Nanobody substitutions against a Bacillales flagellar protein

The target was a flagellar protein from Bacillales, possibly a single domain of it: MMDIFNCPSCNSLFVMTKFRDVCDACYKEEEAKYDKVYAYIRKKINRTASMMQVVKDTGVEEILIIKFVKTGKLRISQFPNLGIPCEKCGTQIKSGRLCDNCGDSLRADLQAFEDEERRLTENLGNDKKNTYYMKDNQEG

The starting nanobody, numbered sequentially like the target, was: EVQLVESGGGLVQAGGSLRLFCAASGFTIRLAHVAWLRQAPGKRREWVALINFFGKLNYADSVKDRFTISRDNAKNTVSLQMNSLKPEDTAIYFCARWGFGLPPLWGQGTQVTVSS

In silico complex, binder last:
């Protein structure tokens, strides 16, 4: 699959891949920023740094550090004062998208939906299982 | 389910305005690059506007100063305000997102028709 996009950082045309969301030049700049963050936090004196301290001392934008964590490039589980926000509630977590609470809530909602779908399937003979969350009737 | 749904298209006279919306489900729009593209009948899909996850904006020269892309994190949407519309703006408008290790995702499109 080849998708040609404008680079979101510099507007140059590039081919997006699973591993590249910016052009090569901007990717190299991101790699340099990753190296700064990694060199900073691996020092024992900086092991307890907060996100604010990392941003201040490296000059690397917080959202880019969040990108490094979410893409698996930077692992922060061993750093007591680093975290990334839960996408729903903002609670600090070490990896993934949702904290345990929001993940549990989503699973409960999905279980209730699946139970209702099973009940309706038994009554209506539904051969099109559609998972949607909205009240809208904009099914494709 | 992860999807993008465009809305707000329709028929408008030249010089008029429309506002398109791209609603995200199953992911956080703030943690993505989002673009609007368009495709007129018989033509290649072309880039229109982009907002990156830092909030930096970029526009195609053909729509600069007439179109405005914006993001509403609370509603998990990106919108495209289109002013001073011309017949050549007639197209199906698509939103797309990528980045943060996510594969590209496209909406199904919304028709914009500008009559003279």

All structures and binding effects here were computed rather than measured, and may be mistaken.

The first step put isoleucine in place of both Phe27 and Arg30 in the binder's CDR1. Phe27 had grazed target Glu87 and Arg97, and Arg30 target Ile63. The predicted consequence for complex formation was a loss, so the start remained the working design. No reliable pose emerged to explain why.

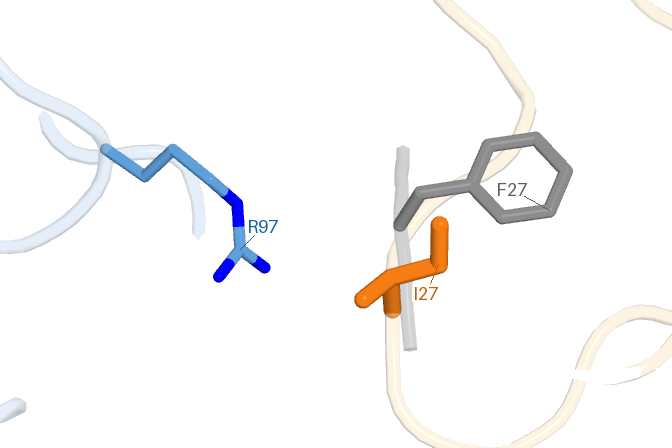
Isoleucine (orange) in place of Phe27 (gray), overlaid on the earlier pose near target Arg97 (blue). Each close-up shows one of several predicted models, with close polar atoms joined by dashes; the discussion ignores those that don't recur across predictions.

Next came alanine in place of Thr28, which hydrogen-bonded to target Glu87, and glutamate in place of CDR3's Leu102, which had no steady partner. Per the model, binding moved upward, and this became the working design. In a shifted pose, Ala28 bonded to target Glu87 through its backbone, and Glu102 formed a salt bridge with target Arg97. The charge pair plausibly helped, though neither substitution was tested alone.

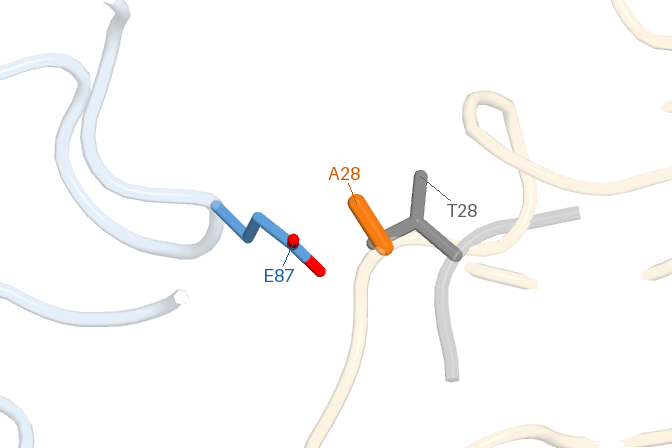
Alanine in place of Thr28, beside target Glu87.

In CDR2, tyrosine went in place of Phe54, which lay against target Glu61 and Ile63, and arginine in place of Lys56, which bonded to the backbone of target Ser9. The complex was predicted to form about as readily, and the working design stayed. Both conservative replacements kept the same contacts, so the added polar groups apparently offered little.

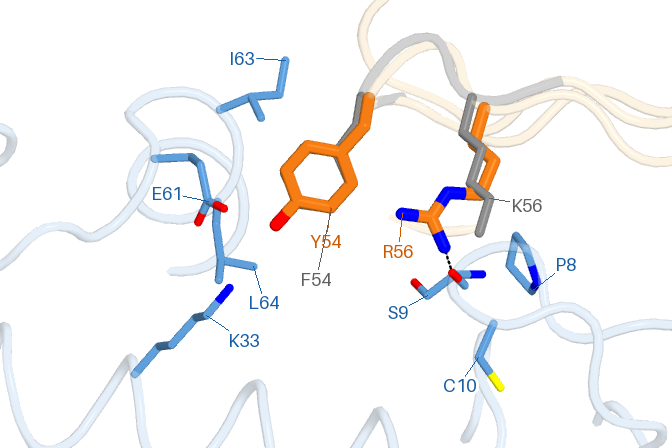
Tyrosine and arginine in place of Phe54 and Lys56, with target Ser9, Glu61 and Ile63.

The fourth step tried leucine in place of Ala28 and threonine in place of Glu102, the partners of target Glu87 and Arg97. The computed result was a loss. The pose shifted, and Leu28 touched target Glu87 without the backbone bond, while neutral Thr102 lost the salt bridge. Either missing link could account for it.

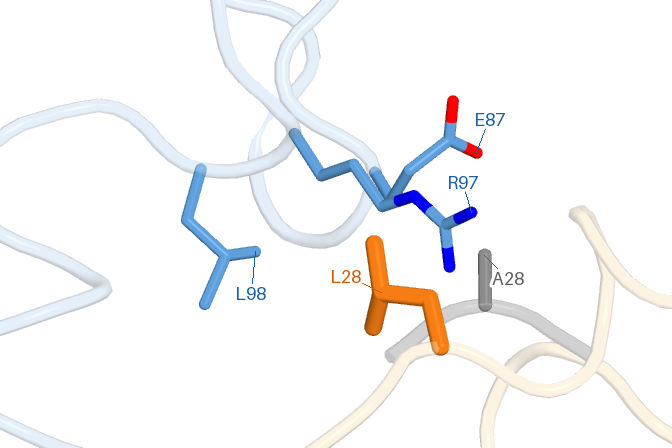
Leucine in place of Ala28, with target Glu87 and Arg97.

Tyrosine in place of Ala28, at target Glu87, was then paired with asparagine in place of CDR3's Gly99, which brushed target Asp21. Modelled binding moved sharply downward, with no dependable pose. One or both of these small residues may have sat where there was little spare room.

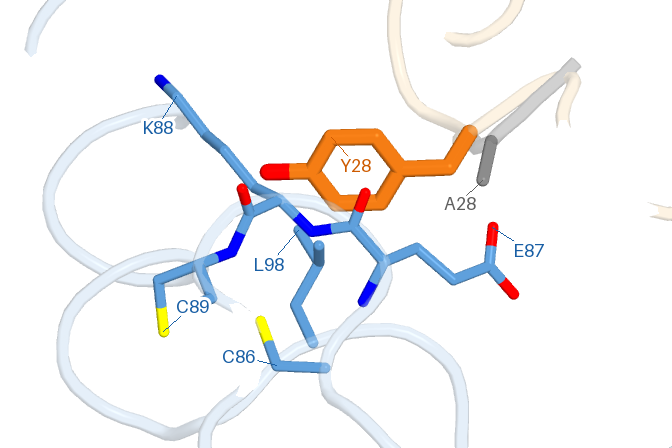
Tyrosine in place of Ala28, overlaid on the earlier pose near target Glu87 and Lys88.

The sixth step put asparagine in place of Phe54, which met target Glu61 and Ile63, and glutamate in place of Gly101, which skimmed target Thr71. The complex was expected to form far less readily and could not be placed with confidence. Removing a nonpolar ring from target Ile63 was one possible cause.

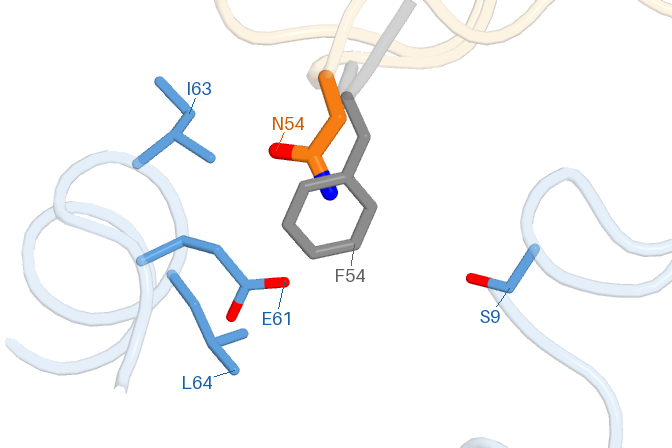
Asparagine in place of Phe54, with target Glu61, Ile63 and Leu64.

Valine went in place of Ala28, beside target Glu87, and serine in place of CDR3's Phe100, which rested on target Ile66, Lys67 and Lys70. The predicted consequence was a large loss, and the pose was uncertain. Small, polar serine probably could not cover this helical surface of isoleucine and lysine hydrocarbon, although the valine may also have hurt.

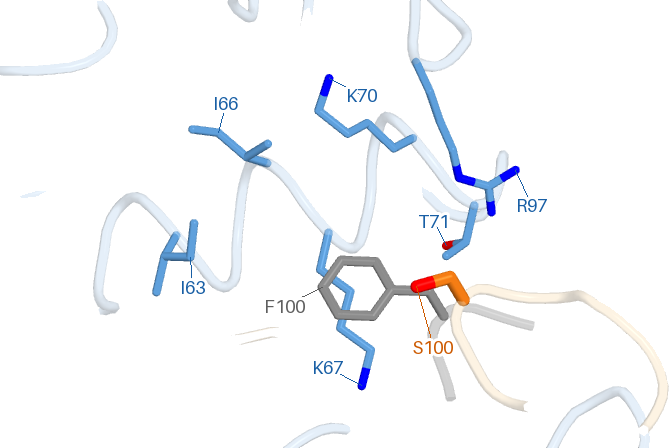
Serine in place of Phe100, with target Ile66, Lys67 and Lys70.

The eighth step combined arginine in place of Phe27, valine in place of Leu31 and tryptophan in place of Phe100. Phe27 lay against target Arg97, while the other two together covered target Ile63, Ile66, Lys67, Lys70 and Glu87. Per the model, binding moved downward. Without a trustworthy pose, the cause remained open.

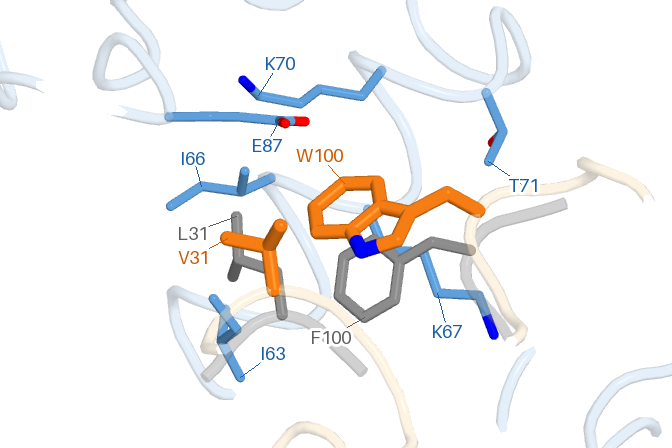
Tryptophan and valine in place of Phe100 and Leu31, with target Ile63, Ile66 and Lys70.

Valine then went in place of both Ile29 and Pro104, and methionine in place of Phe100. Ile29 had no steady contact, Pro104 touched target Met16, and Phe100 lay on the target helix. The complex was predicted to form far more readily, and all three substitutions entered the working design. In a shifted pose, Met100 added target Ile63, Val104 added target Phe5, and Val29 remained unengaged. Binder Phe53 and Phe54 reached target Leu64, while binder Leu31 left target Lys70. Broader nonpolar packing, perhaps helped by methionine's flexibility, was the likely reason.

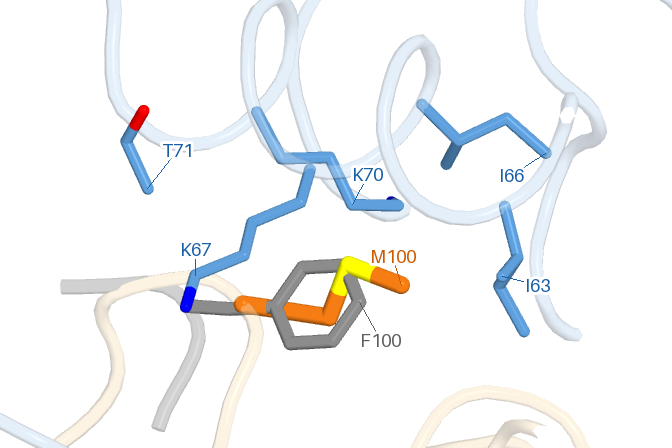
Methionine in place of Phe100, with target Ile63, Ile66, Lys67 and Lys70.

The tenth step put alanine in place of Gly26, Leu50 and Phe53. Gly26's backbone bonded to target Arg97, Leu50 touched target Pro8, and Phe53 covered target Ile63, Leu64 and Lys67. The computed effect on complex formation was a large loss. Ala26 kept the bond, but Ala50 lost contact and Ala53 reached only target Ile63. Binder Met100 also left target Ile66 and Lys70. New polar links to target Asp21 and Lys70 apparently could not replace that packing.

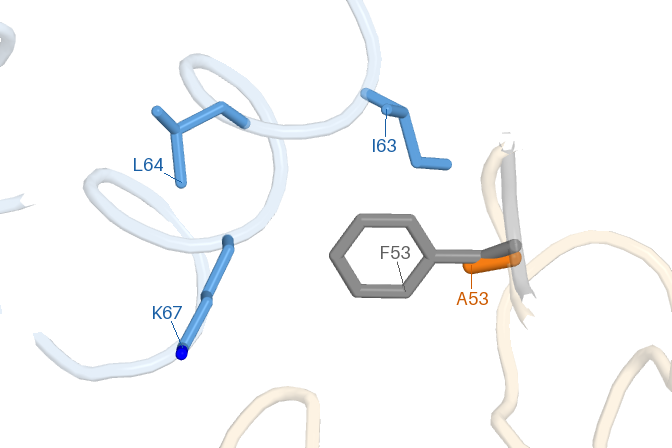
Alanine in place of Phe53, with target Ile63, Leu64 and Lys67.

Next were methionine in place of Ala28, aspartate in place of Gly99 and leucine in place of Gly101. The alanine held target Glu87, both glycines grazed target Asp21, and Gly101 also brushed target Thr71. Predicted binding fell far below that of the working design, with no reliable pose. Crowding or lost loop flexibility may have contributed.

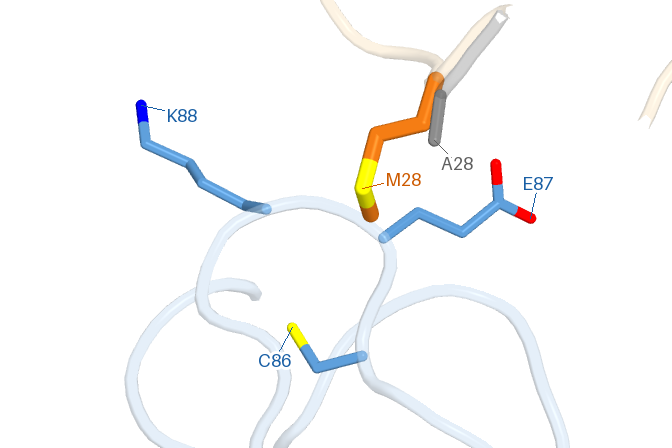
Methionine in place of Ala28, overlaid on the earlier pose near target Cys86, Glu87 and Lys88.

The twelfth step put tyrosine in place of CDR1's Ala32, which lacked a steady partner, and tryptophan in place of CDR2's Leu50, on target Pro8. The complex was expected to form more readily, and both were kept. Tyr32 lay against target Glu87 and hydrogen-bonded to it, Trp50 spanned target Asn6 and Asn11, and binder Asn58 bonded to target Asn11. The rings' longer reach seemingly outweighed the contacts lost between binder Trp98 and target Asp21, and between binder Trp106 and target Phe5.

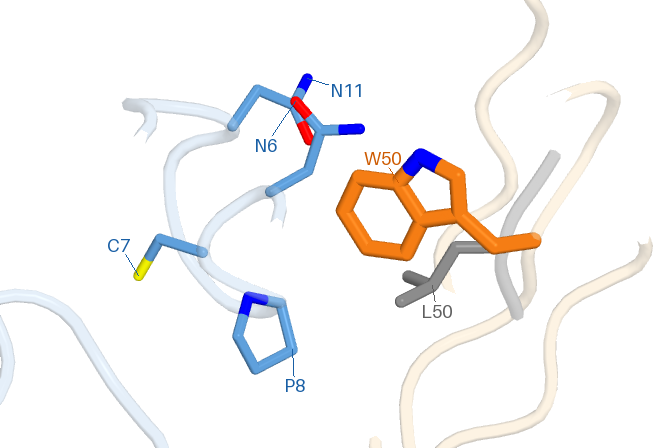
Tryptophan in place of Leu50, with target Asn6, Pro8 and Asn11.

Tryptophan in place of Phe54, which covered target Glu61, Ile63 and Leu64, came with threonine in place of Val104, on target Phe5 and Met16. The modelled consequence was a loss. Trp54 met target Ser9 instead of the helix, and the more polar Thr104 only skimmed its partners, suggesting that both nonpolar patches were less well covered.

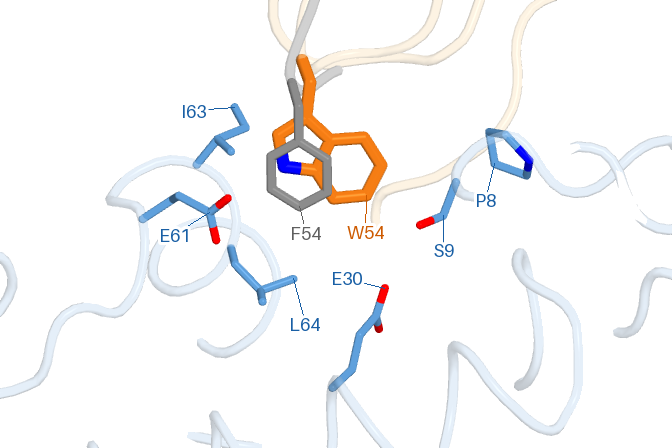
Tryptophan in place of Phe54, with target Ser9, Ile63 and Leu64.

Proline then went in place of Arg30, which brushed target Ile63 and Pro85, and isoleucine in place of Gly99, near target Asp21. Per the model, binding moved steeply downward. Ile99 met target Lys67, and CDR1 gained hydrogen bonds to target Lys70 and Asp21, but binder Met100 lost target Ile63, Ile66 and Lys70. The branched newcomer may have displaced its neighbour.

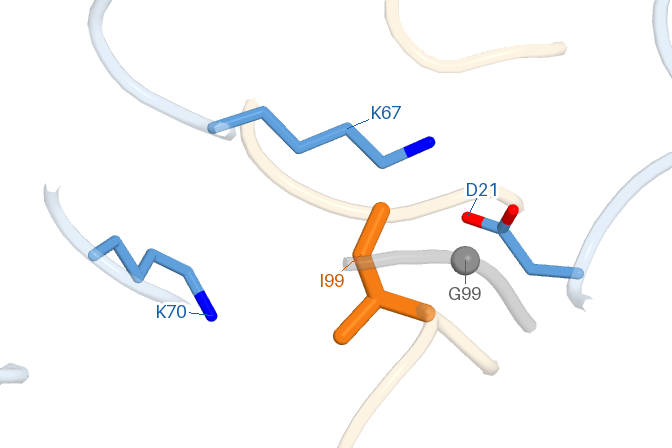
Isoleucine in place of Gly99, with target Asp21, Lys67 and Lys70.

The fifteenth step restored leucine in place of Trp50, on target Asn6 and Asn11, and phenylalanine in place of Met100, on the target helix. The complex was predicted to form far less readily. Leu50 returned to target Pro8, Phe100 missed target Ile63, and binder Asn58 lost its bond to target Asn11. Bonds gained to target Ser9 and Asp21 did not appear to compensate, so Trp50, Met100 or both probably mattered.

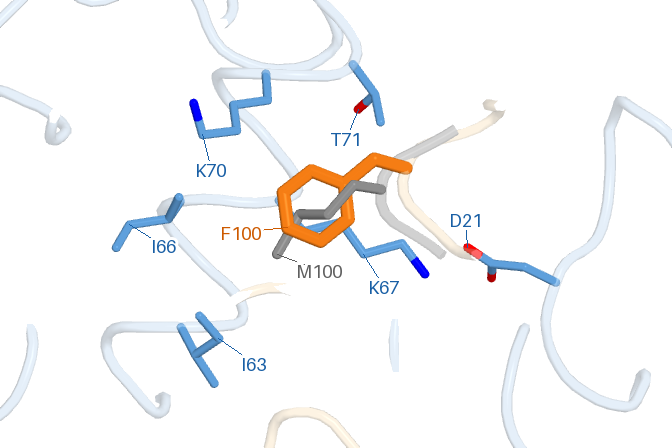
Phenylalanine in place of Met100, with target Asp21, Ile63 and Ile66.

Glycine in place of Arg30, lightly touching target Ile63 and Pro85, was paired with phenylalanine in place of His33, on target Pro8. The computed outcome was a large loss, without a dependable pose. A looser CDR1 or the removal of histidine's polar ring could have been responsible.

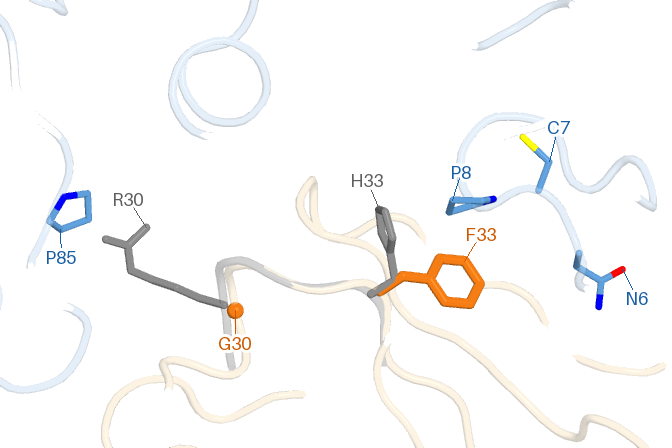
Phenylalanine and glycine in place of His33 and Arg30, overlaid on the earlier pose near target Pro8 and Pro85.

Phenylalanine in place of His33, at target Pro8, was also tried with aspartate in place of Met100, on the target helix. Modelled binding moved far downward, and the pose was unresolved. A short, charged side chain probably suited the target's isoleucines poorly despite the nearby lysines, though Phe33 alone might have explained the drop.

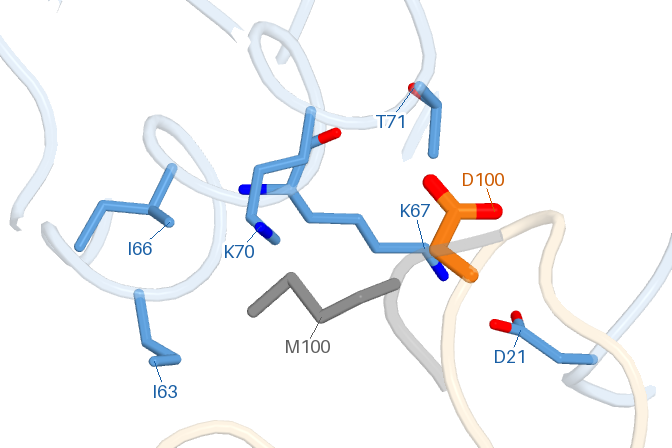
Aspartate in place of Met100, overlaid on the earlier pose near target Ile63, Ile66 and Lys70.

The eighteenth step put aspartate in place of Gly26, methionine in place of Tyr32 and glutamate in place of Gly101. Gly26 grazed target Arg97, Tyr32 held target Glu87, and Gly101 skimmed target Asp21 and Thr71. The complex was expected to form less readily. Asp26's backbone bonded to target Arg97 and Glu101 reached target Phe19 and Thr71, but Met32 and Ala28 lost target Glu87, and Leu31 lost target Ile63. CDR1's loosened hold likely outweighed the additions.

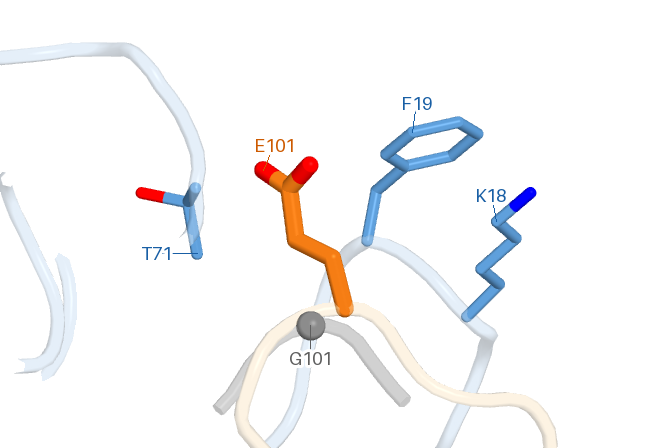
Glutamate in place of Gly101, with target Phe19 and Thr71.

The best design, from the twelfth step, carried Ala28, Val29, Tyr32, Trp50, Met100, Glu102 and Val104, and was predicted to bind far better than the start, in a confidently modelled pose: EVQLVESGGGLVQAGGSLRLFCAASGFAVRLYHVAWLRQAPGKRREWVAWINFFGKLNYADSVKDRFTISRDNAKNTVSLQMNSLKPEDTAIYFCARWGMGEPVLWGQGTQVTVSS

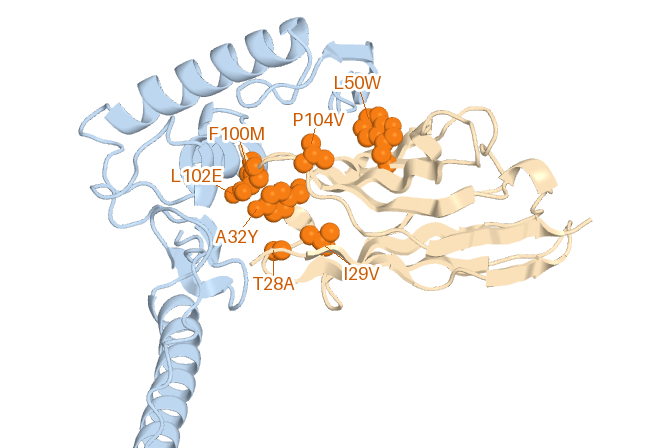
The final complex, with the target pale blue, the binder pale orange and the substituted side chains as orange spheres.

Overall, the predictions favored nonpolar cover of the target helix from Ile63 to Lys70, supplied by the binder's flexible Met100, aromatic Phe53 and Phe54, and Leu31. They also favored binder Trp98 and Val104 on target Phe5 and Met16, a broad ring at binder position 50 across target Asn6 and Asn11, and binder His33 and Asn52 at target Pro8. The preferred polar anchors were small Ala28 and hydrogen-bonding Tyr32 at target Glu87, and acidic Glu102 at target Arg97. Although substitutions were always tested in groups, the predictions argued against bulk at binder position 28, replacing Gly99 or Gly101, short polar residues at 54, 100 or 104, and trading helix packing for scattered hydrogen bonds.